# Reshaping a nanobody against Cold shock protein 2

The target was Cold shock protein 2 from Planctomycetia.

Target sequence: MSQGTIKKLTDKGFGFIQGERGDIFFHLSSCDDCQFDDLREGQLVEYTEGQGPKGPRAENVRLIEG

Starting nanobody (numbered sequentially, not by an antibody scheme): QVQLQESGGGLVQAGGSLRLSCAVSGSIFSEYFMGWYRQAPGKQREFVASIDWGGMAGYRDSVKGRFTISRDNAKNTVYLQMNSLKPEDTAVYYCNAPLLDLRLSTILGDYWGQGTQVTVSS

Predicted structure:
């Protein structure tokens, strides 16, 4: 599991997380135990680094409370 | 330059089905993350569904299980299959094609269709 900060959220069902190795894309289908619409820029998240058709993406994205 | 044309809207009874199509021209379709949005009278445009370059789909909660987004790269077309329609689904539906730069975490271009009316009567 990696940790990062939500850097950008769009109204198009995707966003970017500022992670340890740079920004990483995620799609709303990768949200675990949370709703994409409840996410806010600046929140801490954990995620698994995965691979998509355009390169790395975040999977299993979930909020880190606190 | 990039043009999106929606079709398939119309008037349907509650519980019915419609399939919307969005044809994309003027650019390389496979480069686009695709989405459907809707706007009811007096309301803000809202996200309905999106589909990534590899076909992974995501939905707003209120349509999950009823709507299906899909893409056909050979036909340069994205679809929205709408089942179990409710009067609350009445809106103009818009197709959207943002061109993303994943390295810069930004949208390079953001293209929209003209919209197609869906009216669901009770």
């Amino acid at each position: 599991m990696s940790q990062g900060t939500i850097k950008k959220l769009t109204d198009k069902g995707f966003g970017f997380i500022q992670g340890e190795r740079g920004d990483i894309f995620f799609h709303l289908s990768s949200c675990d135990d949370c709703q994409f619409d409840d996410l806010r820029e600046g929140q801490l998240v954990e995620y698994t680094e995965g691979q998509g058709p355009k390169g790395p993406r975040a999977e299993n994205v979930r909020l880190i409370e606190g | 330059q990039v043009q999106l044309q929606e079709s398939g809207g119309g008037l349907v009874q509650a519980g019915g089905s419609l399939r919307l199509s969005c044809a994309v021209s003027g650019s390389i379709f496979s480069e686009y993350f695709m989405g459907w949005y809707r706007q009811a009278p007096g309301k803000q445009r809202e996200f309905v569904a999106s589909i990534d370059w590899g076909g992974m789909a995501g939905y707003r909660d209120s349509v999950k299980g009823r709507f299906t987004i899909s893409r056909d790269n050979a036909k340069n077309t994205v679809y929205l299959q709408m089942n179990s329609l409710k009067p609350e689904d009445t809106a103009v539906y818009y197709c959207n094609a943002p061109l993303l730069d994943l390295r810069l975490s930004t949208i390079l271009g953001d293209y929209w269709g003209q919209g197609t009316q869906v009216t669901v009567s009770s």

Every structure and every effect on binding here was a computer prediction, and none was measured.

## Mutant 1

Introducing p.Glu31Tyr/p.Pro98Glu left predicted binding about where it started. In CDR1, Tyr31 gave up a salt bridge to target Lys54, while in CDR3, Glu98 made a new one to target Lys12. The binder's Tyr37 and Asn96 also lost hydrogen bonds near that lysine. Gains and losses may have cancelled, and the starting design remained the incumbent.

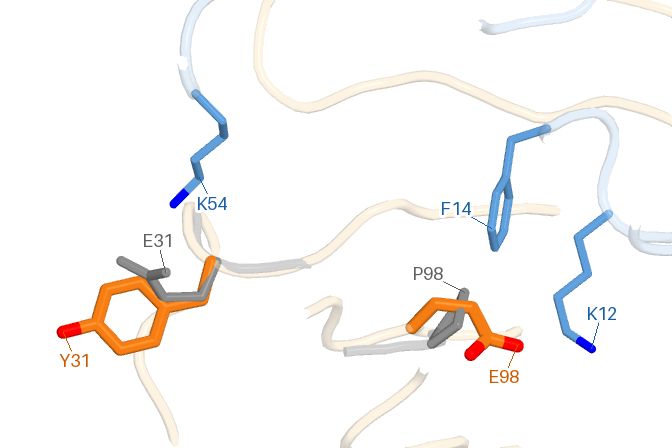
The p.Pro98Glu/p.Glu31Tyr sites with target Lys12, Phe14 and Lys54, showing old side chains in gray, new ones in orange and target residues in blue. Throughout, dashed lines are the polar contacts of just the one model drawn; the text goes by what most predictions agree on, which may be fewer bonds.

## Mutant 2

When p.Met56Phe/p.Pro98Ala went into the binder, predicted affinity rose sharply. Phe56 in CDR2 only grazed target His27 and Ser29, as methionine had. Ala98 still lay against target Lys12, which now also met the binder's Phe33. Removing the proline may have let CDR3 settle around that lysine, but the contacts hardly explained so large a gain. Both changes were carried forward.

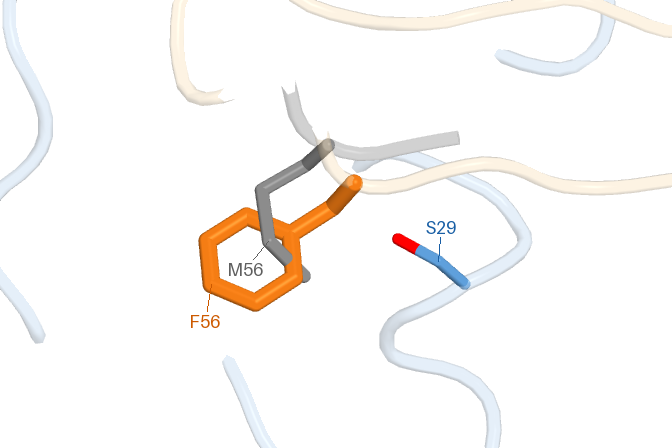
The p.Met56Phe site beside target Ser29.

## Mutant 3

Compared with the incumbent, the binder carrying p.Glu31Asp/p.Asp110Asn showed essentially no change in predicted affinity. The shorter Asp31 still formed a salt bridge with target Lys54. In CDR3, Asn110 replaced a salt bridge to target Lys12 with a hydrogen bond, suggesting that a neutral polar partner could serve there. Neither change was kept.

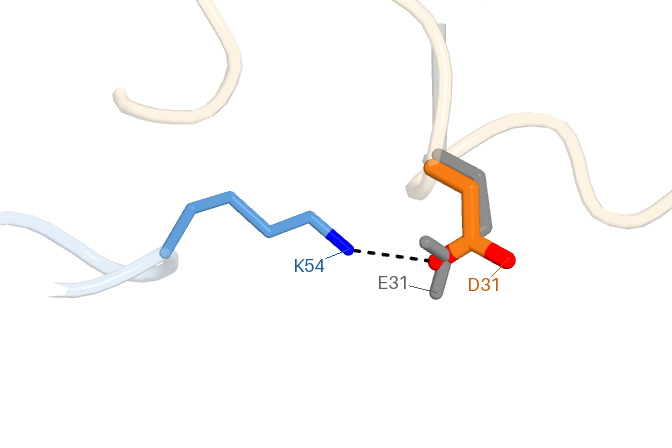
The p.Glu31Asp site with target Lys54.

## Mutant 4

Predicted affinity after p.Asp52Thr/p.Leu100Ser stood far below the incumbent's, and the mutant could not be placed reliably on the target. Asp52 in CDR2 had paired with target Arg57, and Leu100 in CDR3 had covered target Phe14 and Phe25. Threonine lacks the charge and serine the greasy bulk, so either could have been responsible.

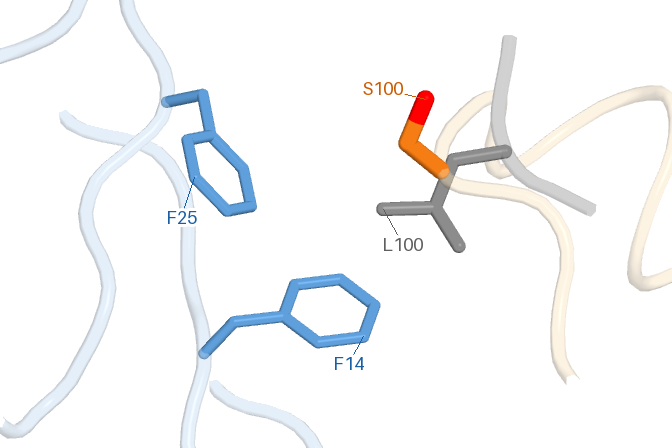
The p.Leu100Ser site with target Phe14 and Phe25, with the mutant laid onto the earlier design's pose.

## Mutant 5

For predicted binding, p.Ser30Ala/p.Phe56Gly was beneficial. Position 30 in CDR1 had no consistent target contact before or after, and Gly56 stayed as marginal to target His27 and Ser29 as phenylalanine had been. The contacts offered no explanation, though the ring at 56 was apparently dispensable in this setting. This mutant became the incumbent.

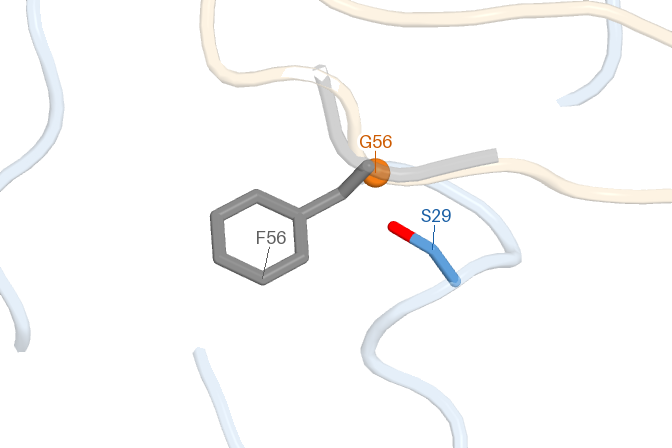
The p.Phe56Gly site beside target Ser29.

## Mutant 6

The p.Ser50Asp/p.Ser105Gly mutant was predicted to bind much worse than the incumbent. Asp50 in CDR2 kept a hydrogen bond to target His27 but lost the one to the Lys12 backbone, and the binder's Phe33 and Phe47 lost contact with that lysine. Gly105 in CDR3 held its backbone bond to target Lys8 but shed serine's contacts with Phe16 and Asp23. Both small hydroxyl side chains had plausibly been useful.

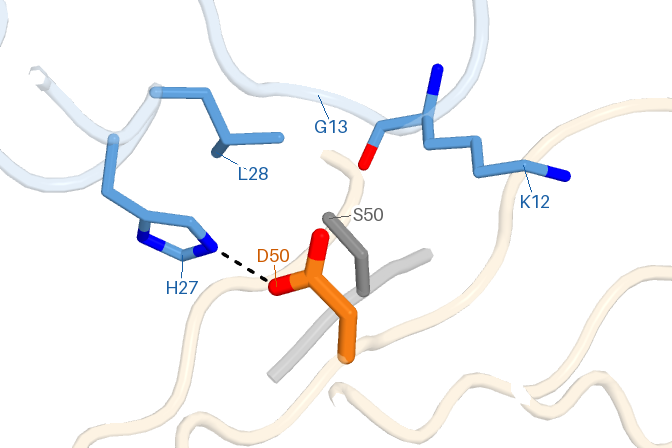
The p.Ser50Asp site with target Lys12, Gly13, His27 and Leu28.

## Mutant 7

Introducing p.Trp53Phe/p.Gly56Arg lowered predicted binding steeply. In CDR2, Trp53 had spanned target Phe25, Pro53 and Lys54, and the smaller phenylalanine no longer reached the proline. Arg56 gained a salt bridge to target Glu59 but brought its positive charge close to target Arg57. Lost packing, repulsion or both could have outweighed the new pairing.

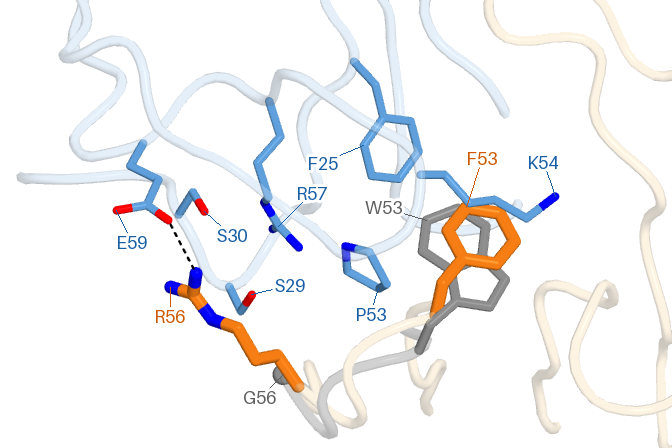
The p.Trp53Phe/p.Gly56Arg sites with target Phe25, Pro53, Lys54, Arg57 and Glu59.

## Mutant 8

With p.Glu31Gln/p.Ala57Tyr/p.Leu100Ile/p.Leu104Ile in the binder, predicted affinity fell a long way. Gln31 traded the salt bridge to target Lys54 for a backbone hydrogen bond. Ile100 kept target Phe14 but lost Phe25, hinting that shape mattered there as well as hydrophobicity. The binder's Tyr57 remained peripheral, and Ile104 made no lasting contact.

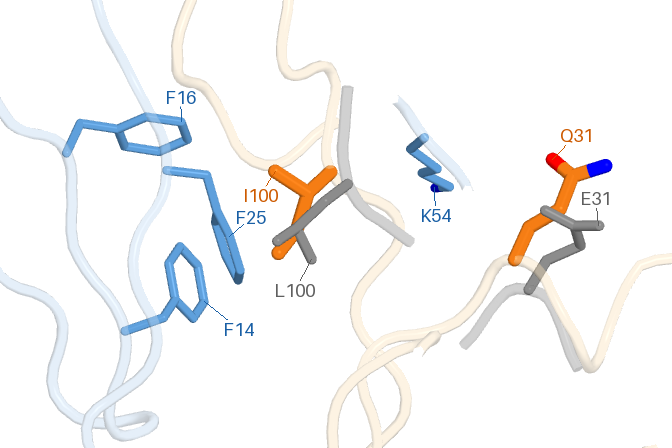
The p.Leu100Ile/p.Glu31Gln sites with target Phe14, Phe16, Phe25 and Lys54.

## Mutant 9

Against the incumbent, the binder carrying p.Phe33Val/p.Ser50Thr/p.Asn96Asp/p.Leu100Asn showed a large predicted loss of affinity. Val33 in CDR1 touched target Phe14 and Phe25 but no longer Lys12 or His27, and framework Tyr37 and Phe47 also came off Lys12. Asn100 put a polar amide against the target's aromatic rings. Thr50 kept its hydrogen bonds and Asp96 gained a salt bridge to target Lys12, but these apparently could not offset the poorer nonpolar packing.

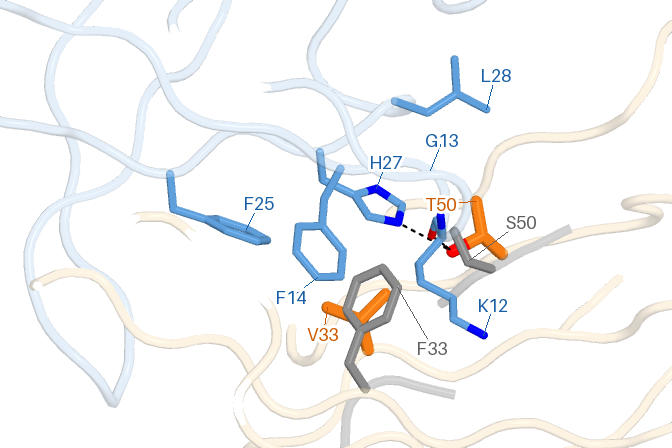
The p.Phe33Val/p.Ser50Thr sites with target Lys12, Phe14, Phe25, His27 and Leu28.

## Mutant 10

After p.Ala57Thr/p.Ser105Gly, predicted affinity stood far below the incumbent's. Thr57 in CDR2, like alanine, only skimmed target His27 and Ser29. Gly105 again kept the backbone bond to target Lys8 while losing the packing against Phe16 and Asp23 and the hydrogen bond to Asp23. Together with mutant 6, this pointed toward Ser105, although it was never changed alone.

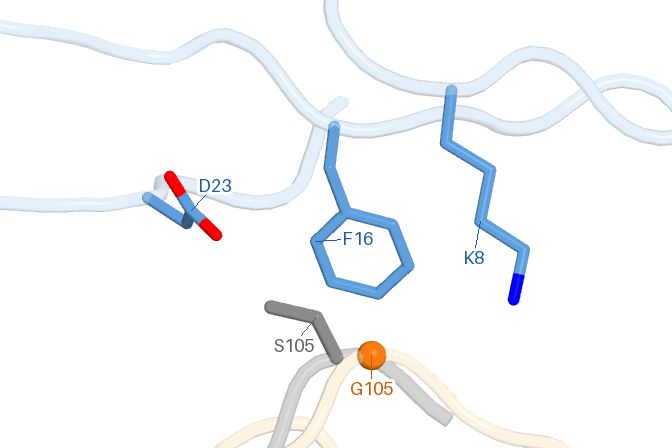
The p.Ser105Gly site with target Lys8, Phe16 and Asp23.

## Mutant 11

In the prediction, p.Glu31Asp/p.Asp52Tyr/p.Ala57Ser/p.Leu102Asn was strongly detrimental to binding, and no trustworthy complex emerged. Tyr52 removed the acid facing target Arg57. Asn102 replaced a CDR3 leucine that had rested on target Phe16, Phe25 and Lys54. These were likelier culprits than Asp31, tolerated in mutant 3, or the peripheral Ser57.

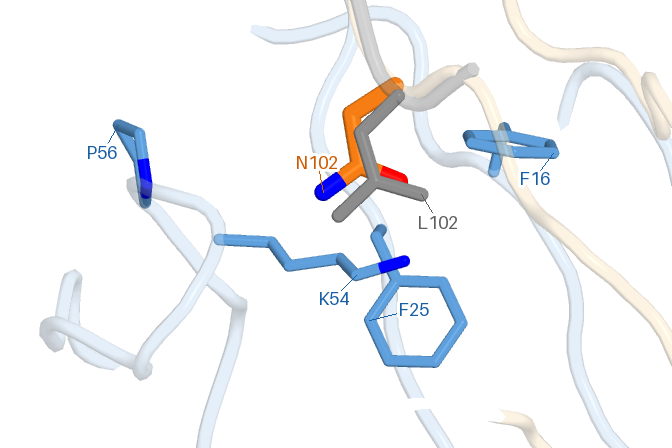
The p.Leu102Asn site with target Phe16, Phe25, Lys54 and Pro56.

## Mutant 12

The p.Glu31Leu/p.Ser50Pro/p.Asp52Thr/p.Gly58Glu mutant was predicted to be a far poorer binder than the incumbent, with no dependable binding mode. Leu31 and Thr52 removed the acids paired with target Lys54 and Arg57. Pro50 had no hydroxyl to offer the target's Lys12 backbone or His27, and Glu58 added bulk and charge near target Leu28 and Ser29. Their effects could not be separated.

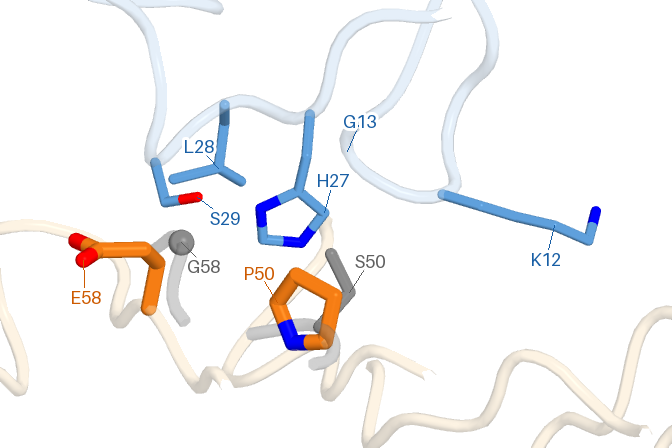
The p.Ser50Pro/p.Gly58Glu sites with target Lys12, Gly13, His27, Leu28 and Ser29.

## Mutant 13

Introducing p.Glu31Lys/p.Ser50Asp/p.Asp52Trp/p.Ala98Gln cut predicted binding drastically and left the docking uncertain. Lys31 reversed the charge that had faced target Lys54, Asp50 repeated a change from mutant 6, and Gln98 enlarged a residue lying against target Lys12. Trp52 removed the partner of target Arg57. Every mutant lacking Asp52 lost a well-defined complex, though always with other changes present.

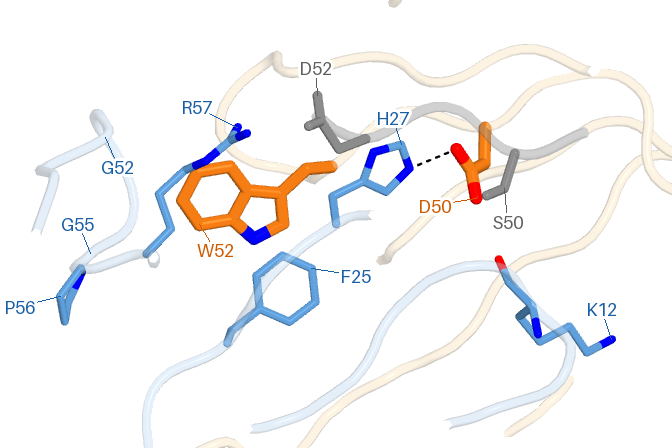
The p.Asp52Trp/p.Ser50Asp sites with target Lys12, Phe25, His27 and Arg57.

## Mutant 14

Putting p.Glu31Arg/p.Asn96Ile into the binder made predicted affinity drop heavily. Arg31 lost the salt bridge and scarcely met the like-charged target Lys54. Ile96, at the base of CDR3, lay against target Lys12 but could not hydrogen-bond to it as asparagine had. Mutant 1 had tolerated losing those same bonds, so the added positive charge or the greasy side chain beside a lysine may have been the trouble.

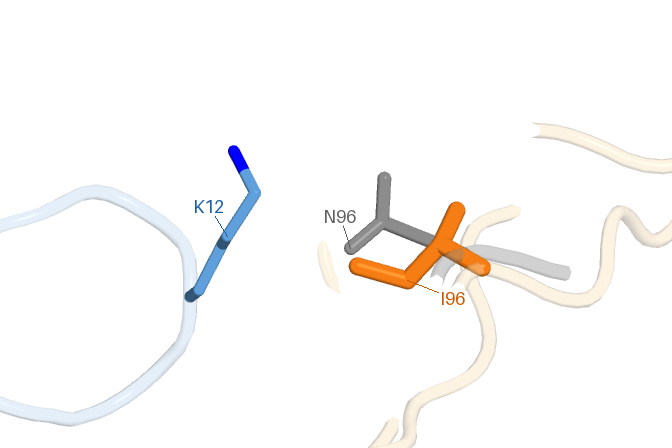
The p.Asn96Ile site with target Lys12.

## Mutant 15

Relative to the incumbent, the binder carrying p.Glu31Gln/p.Leu100Glu showed a severe loss of predicted affinity. Gln31 again exchanged its salt bridge to target Lys54 for a backbone hydrogen bond. Glu100 took over that salt bridge and kept target Phe14, but lost Phe25. A carboxylate was probably a poor substitute for leucine on this aromatic surface.

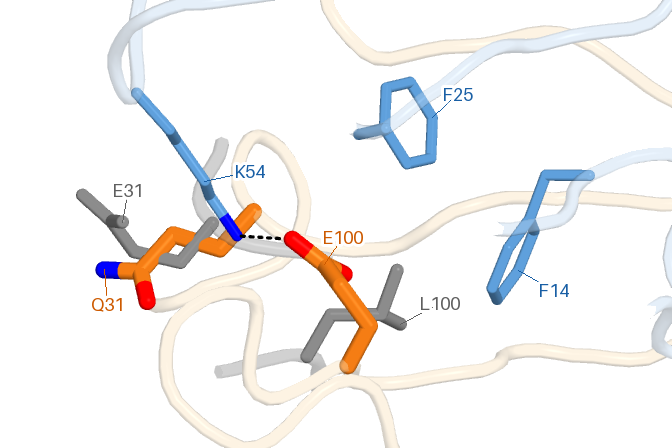
The p.Leu100Glu/p.Glu31Gln sites with target Phe14, Phe25 and Lys54.

## Mutant 16

Predicted affinity after p.Gly56Asn/p.Thr106Gly stood about level with the incumbent's. Asn56 brushed target His27, Ser29 and Arg57, while Gly106 in CDR3 brushed target Lys8 and Phe16. Neither position had made a firm contact before, which may explain the tolerance. The incumbent stayed.

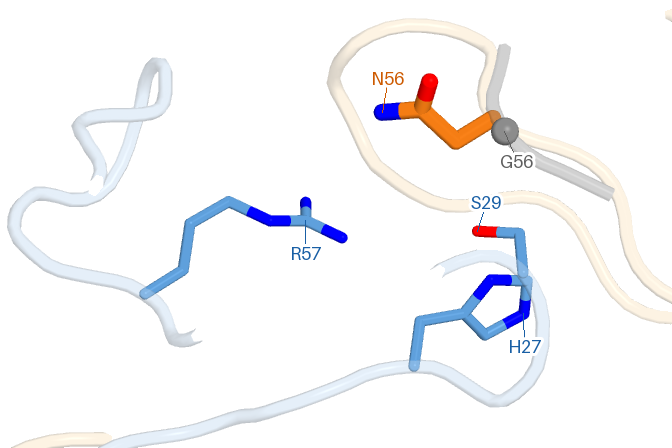
The p.Gly56Asn site with target His27, Ser29 and Arg57.

## Mutant 17

For binding to the target, p.Gly54Asp/p.Gly55Ala/p.Gly56Phe/p.Leu104Gly was predicted to be beneficial. In CDR2, Asp54 settled against target Pro53 and joined Asp52 in pairing with target Arg57. Phe56 now leaned on that arginine too, a contact it had lacked in mutant 2. Ala55 and Gly104 had no consistent contacts.

Elsewhere in the binder, Ser50 gained a backbone hydrogen bond to target His27, and Glu31 swapped its salt bridge with target Lys54 for a backbone bond. Surrounding Arg57 with acids and a ring was a plausible source of the gain, though no change was isolated. All four were carried forward.

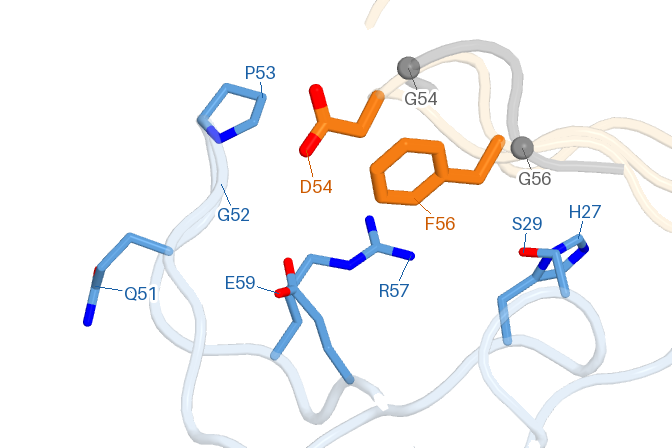
The p.Gly54Asp/p.Gly56Phe sites with target His27, Ser29, Pro53 and Arg57.

## Mutant 18

The p.Trp53Phe/p.Phe56His mutant was predicted to bind far worse than the incumbent. His56 made only glancing contact with target Arg57, and the binder's Ser50 lost its backbone bond to target His27. Phe53 kept target Phe25, Pro53 and Lys54 this time, so any cost there was subtler than a missing contact. Still, both mutants without Trp53 fared badly, suggesting that the larger ring mattered.

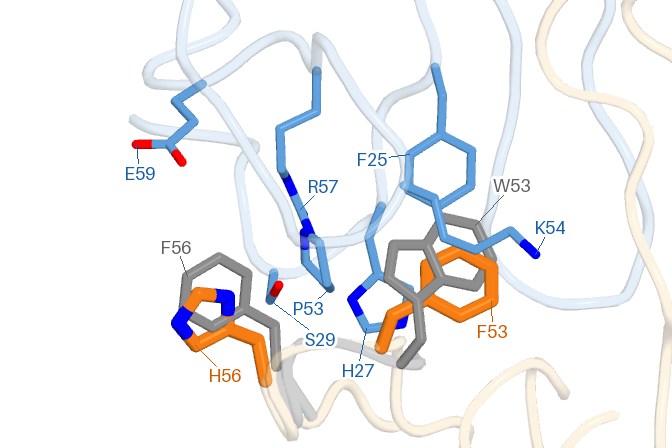
The p.Trp53Phe/p.Phe56His sites with target Phe25, Pro53, Lys54 and Arg57.

## The final design

Mutant 17 was the best overall, with a confidently modelled interface and far better predicted binding than the start. Its net changes were p.Ser30Ala/p.Gly54Asp/p.Gly55Ala/p.Met56Phe/p.Pro98Ala/p.Leu104Gly.

Final sequence: QVQLQESGGGLVQAGGSLRLSCAVSGSIFAEYFMGWYRQAPGKQREFVASIDWDAFAGYRDSVKGRFTISRDNAKNTVYLQMNSLKPEDTAVYYCNAALLDLRGSTILGDYWGQGTQVTVSS

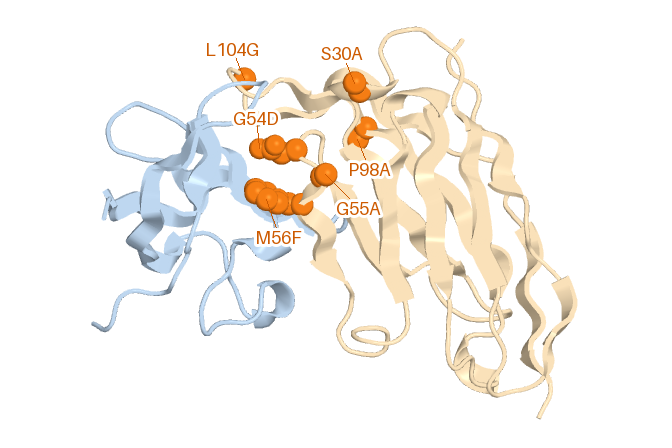
The whole final complex, with the target in pale blue, the binder in pale orange and side chains that differ from the start as orange spheres.

## What this target wants from a binder

Since changes always came in groups, these preferences are inferences. The predictions favored nonpolar cover for the target's aromatic patch of Phe14, Phe16 and Phe25, supplied by the binder's Phe33, Trp53, Leu100 and Leu102.

They also favored well-matched partners for the target's basic residues. Target Arg57 was best served by binder Asp52 and Asp54, with Phe56 alongside. Target Lys12 sat among binder Phe33, Tyr37, Phe47, Ala98 and Ile107, with Asn96 and Asp110 as polar partners. Serines suited binder position 50, facing the target's Lys12 backbone and His27, and position 105, facing target Asp23.

Binder positions 31, 56, 106 and 110 accepted some substitutions, and the salt bridge from Glu31 appeared dispensable. The predictions argued against removing Asp52, shrinking Phe33 or Trp53, replacing Leu100 even with isoleucine, making position 102 polar, losing either serine, or placing positive charge near target Lys54 or Arg57. New salt bridges did not rescue mutants that gave up packing on the aromatic patch.